# Design review: a nanobody against MyfA

The target is the fimbrial protein MyfA from Yersinia enterocolitica.

Target sequence: EPTVINSKDISATKTVKEGGSFSVEFKATENEIVSGKLDADTPAFHLVMSDSGEHKGWNVRPTGASEGGQMVSADGTRVDLHTNELSWDNDHWWIDDGSERVEATFFLAAGDEVKAGEYQFTGRVEEYVE

Starting nanobody, numbered sequentially along the chain: QVQLVESGGGLVQAGGSLRLSCAASGFTDDKYRMNWFRRAPGKEREFVAAIGPFRGDTFYTDSVQGRFTISRDHAKNTVSLQMNSLRPEDTAVYYCAANVTLGADIEYYWGQGTRVTVSA

A model of the two together, with the target as the first chain:
């Protein structure tokens, strides 16, 4: 059995701050999209909106060049985005869903002609009550 | 298990009309995009029309714009394609297909198809 020949107490404090329950993740999907006429609905972006706090729903508002629900290339080419999970109302997508986690996949529609380029979508996620 | 069943195909003279129907079952909700595709003899399958899960957003390939109308009855889980002013080049097997998102991916479920023949 061991004999203790030296000792020293150690102590430190680490503060863990309260995390917000609200979070949003928005990313381009990993699939490649090849220019030309799309032969199938094709994923482009994926959105995850989360809040464990009580809420009624979410708005997703296209902003800037993306107003109208489009992704836009540097040369000004516009391609409509579509989603199954959210409704469109005049100028934004929305959903009444109080679940902690809501996902939406935005995709390009079969039949659209898409030019090669780097496309961007910008928007604002809003969580609402009532 | 998801099932899509088309009906309404047949033989029709050019200039005539047909109405295709697609009955959907096995889905947990109605938040999916419905499509019609068609495959003409010797050709690859092509997109014809689609209707989103919400408020009437519809989409058509150029060659059918103004002649075909897609519609959806959410209560009956059915989608219809009204085809007017039919032309011989509309001859094809028409497939109903549902776009279902699985995370960031899209998976299609397909019906068996219904044959449409347009005679001169």
């Amino acid at each position: 059995e061991p004999t203790v020949i030296n000792s020293k107490d150690i102590s430190a404090t680490k503060t863990v701050k309260e995390g917000g329950s609200f979070s949003v993740e928005f990313k381009a999907t990993e699939n490649e999209i090849v220019s030309g006429k799309l032969d199938a609905d094709t994923p482009a972006f994926h959105l995850v909106m989360s809040d464990s706090g009580e809420h009624k729903g979410w708005n997703v508002r296209p902003t800037g060049a993306s107003e109208g629900g489009q992704m836009v290339s540097a040369d000004g080419t516009r391609v409509d985005l579509h989603t199954n999970e959210l409704s469109w109302d005049n100028d934004h997508w929305w959903i009444d869903d109080g679940s902690e986690r809501v996902e939406a996949t935005f995709f390009l529609a079969a039949g659209d002609e898409v030019k090669a380029g780097e496309y961007q979508f910008t928007g604002r996620v809003e969580e609402y009550v009532e | 298990q998801v099932q899509l069943v088309e009906s309404g195909g047949g033989l029709v003279q050019a200039g005539g009309s047909l109405r295709l129907s697609c009955a959907a079952s096995g889905f947990t909700d109605d938040k999916y995009r419905m499509n019609w595709f068609r495959r003409a003899p010797g050709k690859e399958r092509e997109f014809v029309a689609a209707i989103g899960p919400f408020r009437g957003d519809t989409f058509y390939t150029d060659s059918v714009q103004g002649r075909f109308t897609i519609s959806r009855d959410h209560a009956k889980n059915t989608v219809s394609l009204q085809m007017n002013s039919l032309r011989p080049e509309d001859t094809a097997v028409y497939y109903c297909a549902a776009n279902v998102t699985l995370g960031a991916d899209i998976e299609y479920y397909w019906g068996q198809g219904t044959r449409v023949t347009v005679s001169a």

All structures and outcomes here are computed predictions, not laboratory measurements.

## Trial 1: F54L

The CDR2 mutation F54L is predicted to leave binding about the same, so the starting design remains the template. Binder Phe54 lies against target Glu85, Leu86 and Ser87, and leucine keeps the last two. Elsewhere, binder Arg55 meets target Trp88 and binder Thr61 hydrogen-bonds to target Lys37, while binder Asn99 loses its backbone hydrogen bond with target Asn84. The aromatic ring appears dispensable here.

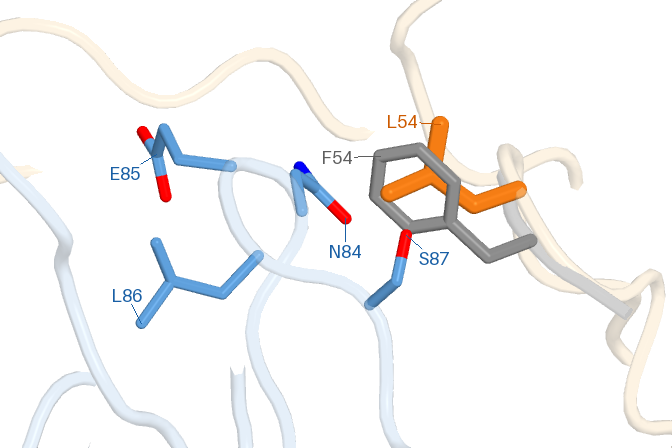
Close-up of F54L, with the old side chain in gray, the new one in orange, and target Asn84, Glu85, Leu86 and Ser87 in blue. Each close-up shows one of several predicted models, with close polar atoms joined by dashes; the text goes by what most predictions agree on, which may be fewer bonds.

## Trial 2: A104L

A104L, in CDR3, is expected to reduce affinity sharply and is dropped. Binder Ala104 rests against His46 on a target strand, but with leucine the nanobody cannot be placed reliably. A long, branched side chain may need more room than this spot offers.

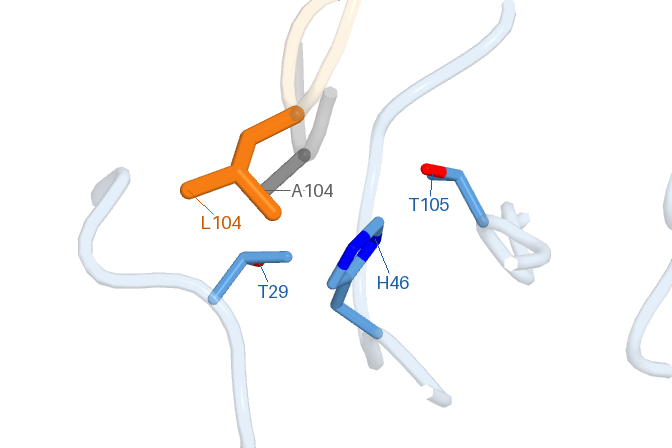
Close-up of A104L with target Thr29, His46 and Thr105.

## Trial 3: N35K+P53N

N35K+P53N comes out behind in the prediction, and the template stands. Asn35 in CDR1 only grazes target Asp41, while Pro53 in CDR2 sits against target Asn84. A lysine near an aspartate might seem attractive, yet the double mutant has no dependable pose in which to check for a salt bridge. Either mutation could be responsible.

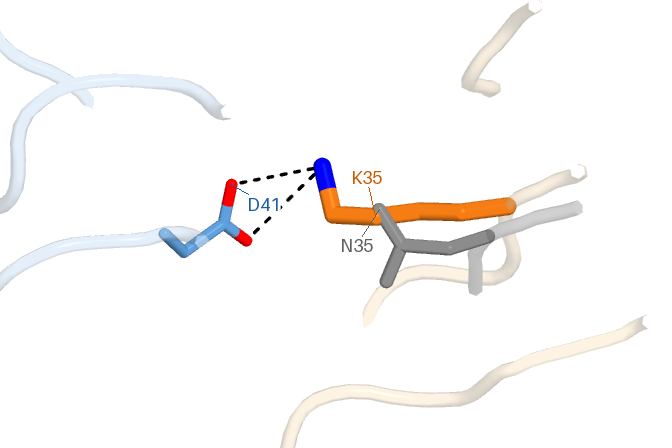
Close-up of N35K with target Asp41.

## Trial 4: D57N+N99D

D57N+N99D probably diminishes predicted binding and is not kept. Position 57 in CDR2 makes no consistent contact before or after. Asn99 in CDR3 hydrogen-bonds to target Asp41 and Asn84, whereas aspartate keeps only the backbone bond with Asn84 and puts a negative charge beside Asp41. Among other shifts, binder Tyr108 loses part of its contact with that target aspartate. Charge repulsion is a plausible cause, although N99D is not tested alone.

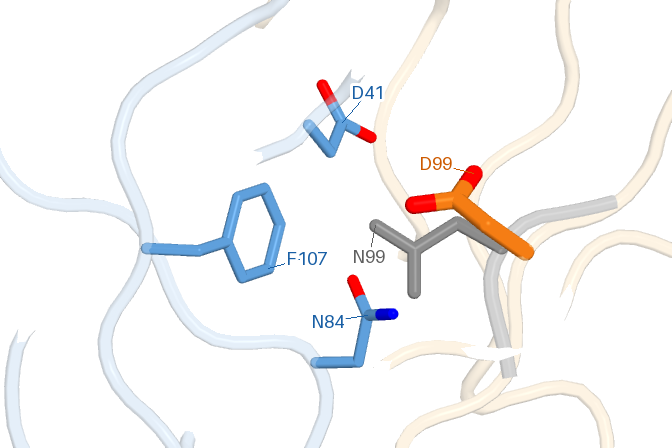
Close-up of N99D with target Asp41, Asn84 and Phe107.

## Trial 5: R33N

With R33N in CDR1, the nanobody is predicted to bind far worse, so the template keeps its arginine. Binder Arg33 forms a salt bridge with target Asp41 and leans on target Phe107. Asparagine has neither the charge nor the reach, which may be why no credible complex emerges.

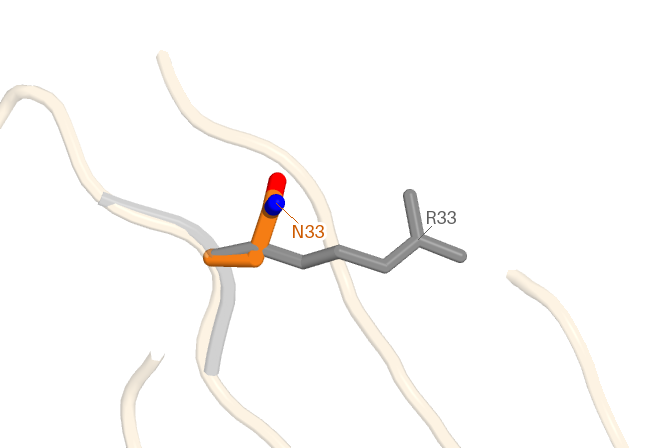
Close-up of R33N, with the previous binder superimposed on the new pose.

## Trial 6: K31T+Y108W

K31T+Y108W falls far behind the template in the prediction and is discarded. Lys31 in CDR1 merely brushes target Asn84 and Ile95. Tyr108 in CDR3 is more involved, covering target Ala40 and Asp41 and hydrogen-bonding to the latter's backbone and side chain. The mutant's placement is uncertain. Tryptophan's extra bulk and missing hydroxyl make it the likelier culprit, but the pair does not separate the effects.

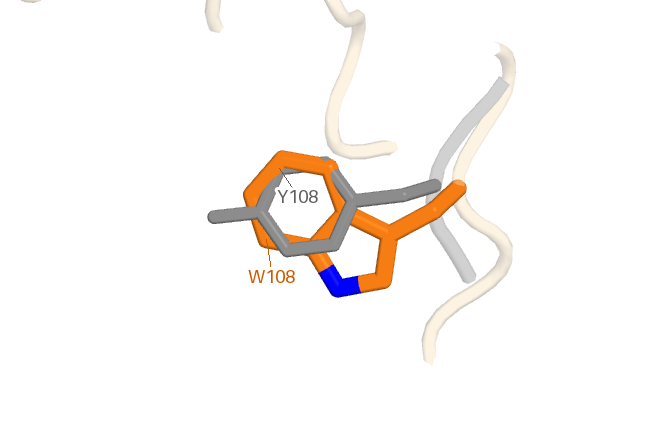
Close-up of Y108W, with the previous binder overlaid on the new pose.

## Trial 7: T101Q

The CDR3 mutation T101Q is predicted to diminish binding greatly and is set aside. Binder Thr101 hydrogen-bonds to target Glu85 while fitting against target Thr105. With glutamine, no well-defined binding mode appears. Both side chains are polar, so the site may depend on threonine's compact shape and on a hydroxyl held near the backbone.

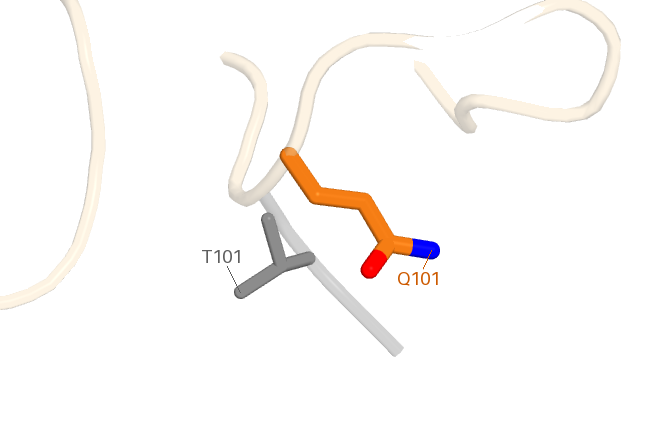
Close-up of T101Q, with the previous binder aligned to the new pose.

## Trial 8: A104P

A104P is predicted to boost binding and enters the template. Binder Pro104 touches target His46 just as alanine does, so the contacts do not explain the gain. Proline restricts the backbone and may steady CDR3 in a suitable shape. Its compact ring could also fit where the leucine of trial 2 apparently does not.

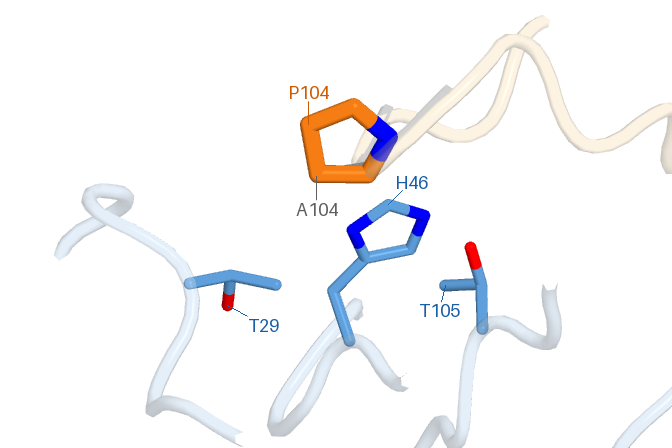
Close-up of A104P with target Thr29, His46 and Thr105.

## Trial 9: N99Y

Adding N99Y to the new template is expected to reduce affinity severely, and the mutation is rejected. Binder Asn99 links target Asp41 and Asn84 through hydrogen bonds, while the tyrosine variant yields no trustworthy pose. A large, rigid ring probably overfills the space between these target residues.

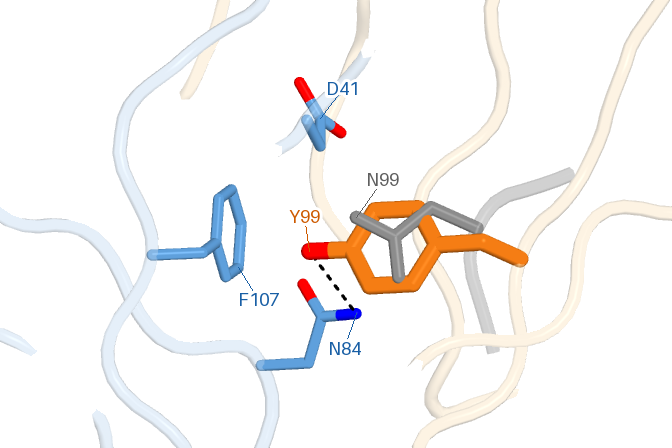
Close-up of N99Y with target Asp41, Asn84 and Phe107.

## Trial 10: N99V+I106L

N99V+I106L comes out about level in the prediction, leaving the template unchanged. Binder Val99 gives up asparagine's side-chain hydrogen bonds but still touches target Asp41 and keeps the backbone bond with target Asn84. Further along CDR3, Leu106 covers the same target residues as isoleucine: Asp41, Thr42, Pro43 and Phe107.

Elsewhere, some packing is lost, while binder Asn35 gains a hydrogen bond to target Asp41 and binder Asp62 a salt bridge to target Lys37. The amide at binder position 99 seems replaceable, though other changes could be compensating.

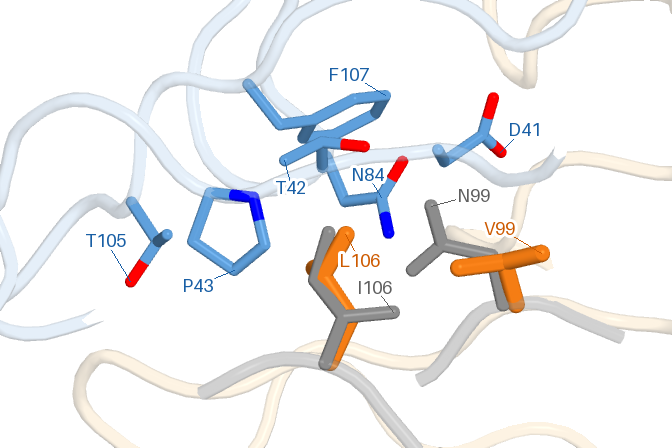
Close-up of N99V+I106L with target Asp41, Thr42, Pro43, Asn84, Thr105 and Phe107.

## Trial 11: P53M+F54K

The CDR2 variant P53M+F54K is predicted to bind worse and is not carried forward. Binder Met53 loses proline's contact with target Asn84, and binder Lys54 touches target Glu85 without covering Leu86 or Ser87. New contacts form nearby, but the salt bridge from binder Arg33 to target Asp41 disappears, as does some framework packing at target Ala110 and Gly111. This suggests that the pair alters how the whole nanobody sits.

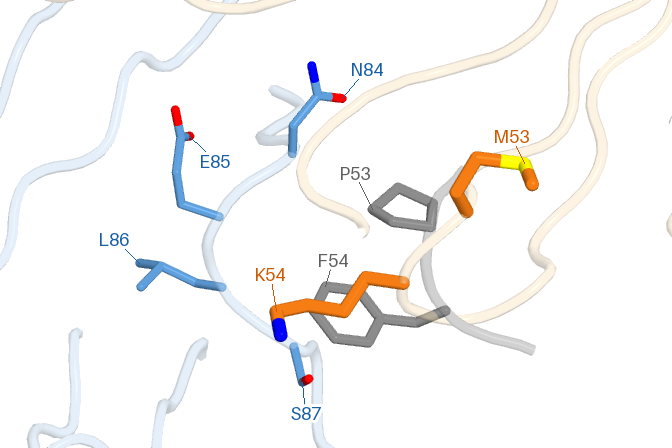
Close-up of P53M+F54K with target Asn84, Glu85, Leu86 and Ser87.

## Trial 12: I106Y

A large drop in affinity is expected from I106Y, so isoleucine stays. Binder Ile106 nestles among target Asp41, Thr42, Pro43 and Phe107, whereas tyrosine leaves the nanobody's position unresolved. Since leucine is tolerated in trial 10, this patch seems to suit a medium aliphatic side chain better than a longer aromatic one with a polar tip.

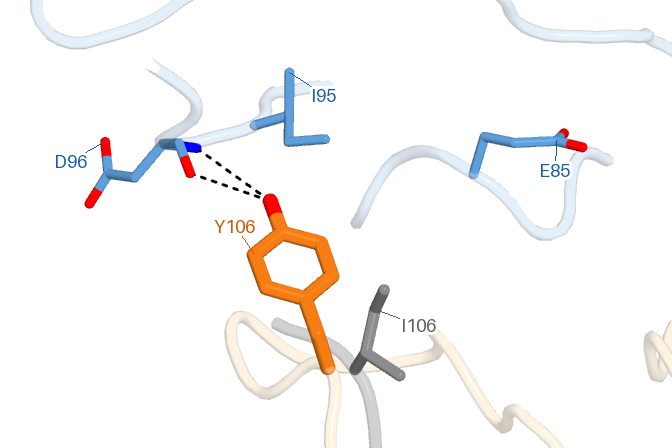
Close-up of I106Y with target Glu85, Ile95 and Asp96, the previous binder superimposed on the new pose.

## Trial 13: F59N+N99Q

F59N+N99Q is expected to enhance affinity greatly, and both mutations join A104P in the template. In CDR2, Phe59 rests on target His82. Asn59 instead hydrogen-bonds to target Asp112 and the backbone of target Ala110, and binder Asp57 now bonds to that histidine. Binder Asp62 also gains a salt bridge with target Lys37, while binder Phe37 loses touch with target Ala110.

In CDR3, Gln99 keeps the side-chain hydrogen bonds to target Asp41 and Asn84 but loses the backbone bond. The new network around CDR2 suggests that these target loops prefer polar partners, but neither mutation can be credited alone.

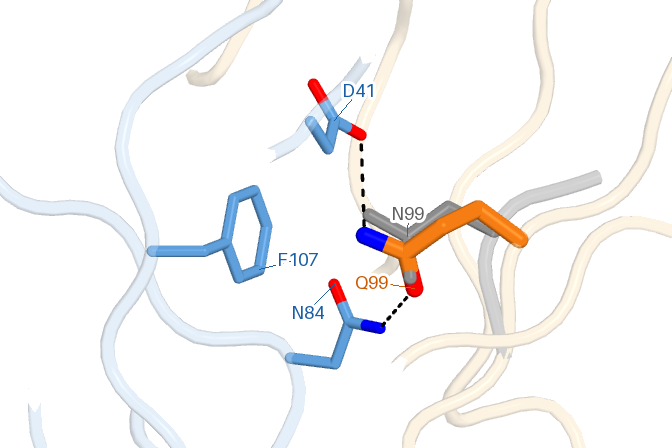
Close-up of N99Q with target Asp41, Asn84 and Phe107.

## Trial 14: R33N

On the updated template, R33N again comes out far behind in the prediction and is dropped. Replacing binder Arg33 removes its salt bridge to target Asp41 and its contact with target Phe107, and no convincing pose remains. The added hydrogen bonds around CDR2 apparently cannot make up for it.

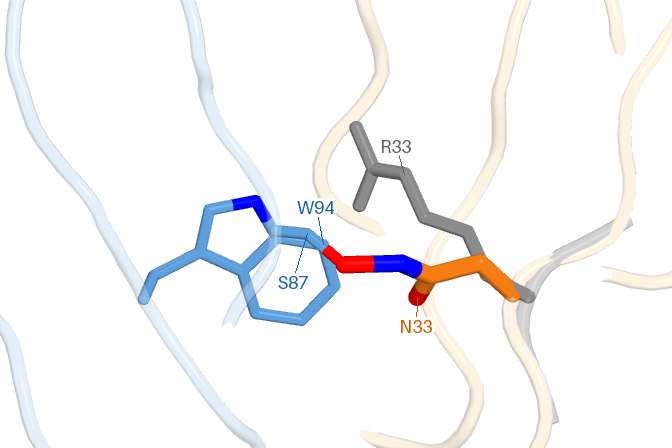
Close-up of R33N with target Ser87 and Trp94, the previous binder overlaid on the new pose.

## Trial 15: Q99M

Q99M is predicted to boost binding slightly and is adopted. Binder Met99 gives up glutamine's hydrogen bonds to target Asp41 and Asn84, stays against Asp41, and reaches target Phe107. A flexible, sulfur-containing chain suits an aromatic neighbor, and that packing may just outweigh the lost bonds. This agrees with the hint from valine that the position need not be polar.

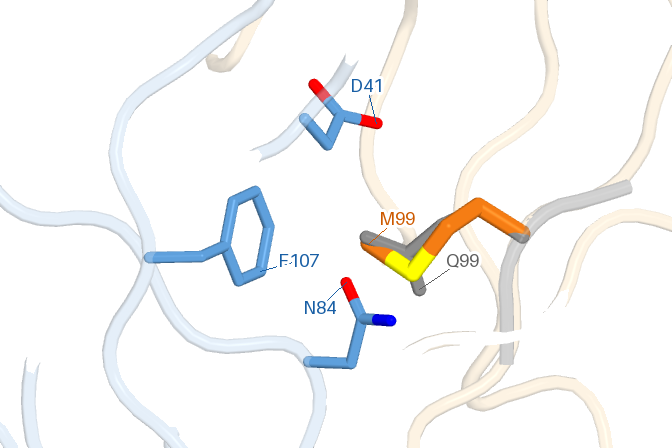
Close-up of Q99M with target Asp41, Asn84 and Phe107.

## Final design: F59N+N99M+A104P

The best design overall carries F59N+N99M+A104P. It is predicted to bind far better than the starting nanobody, and its interface is modelled with confidence.

Final sequence: QVQLVESGGGLVQAGGSLRLSCAASGFTDDKYRMNWFRRAPGKEREFVAAIGPFRGDTNYTDSVQGRFTISRDHAKNTVSLQMNSLRPEDTAVYYCAAMVTLGPDIEYYWGQGTRVTVSA

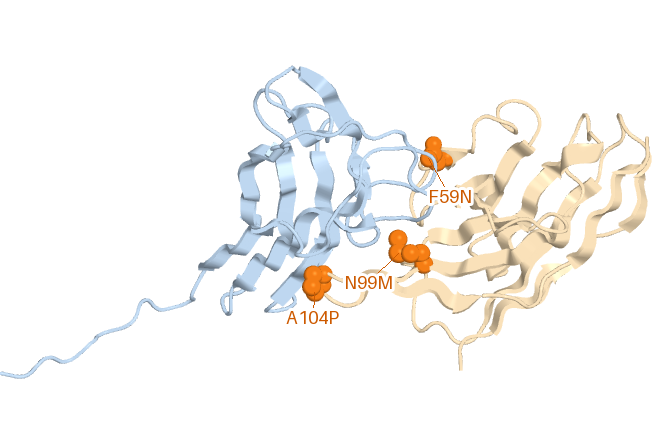
The whole final complex, with MyfA in pale blue, the nanobody in pale orange and the side chains of F59N+N99M+A104P as orange spheres.

## What the predictions favor against MyfA

The predictions favor a binder built around target Asp41 and Phe107. On the binder, this means a long, positive arginine at 33, a medium aliphatic residue at 106, and probably tyrosine at 108 for its hydrogen bonds. Binder position 99 does best with an uncharged, flexible side chain, methionine narrowly leading glutamine. Compact residues suit the middle of CDR3, with Thr101 against target Glu85 and Thr105, and Pro104 against target His46.

In CDR2, the favored arrangement has proline at 53 and phenylalanine or leucine at 54, along target Asn84 to Ser87. Polar partners complete the interface: binder Asp57 for target His82, binder Asn59 for target Ala110 and Asp112, and framework Thr61 and Asp62 for target Lys37. Their individual contributions are not isolated.

The predictions most clearly disfavor binders with asparagine at 33, tyrosine at 99 or 106, glutamine at 101, or leucine at 104. Paired mutations give more tentative warnings against a negative charge at 99, tryptophan at 108, and replacing Pro53.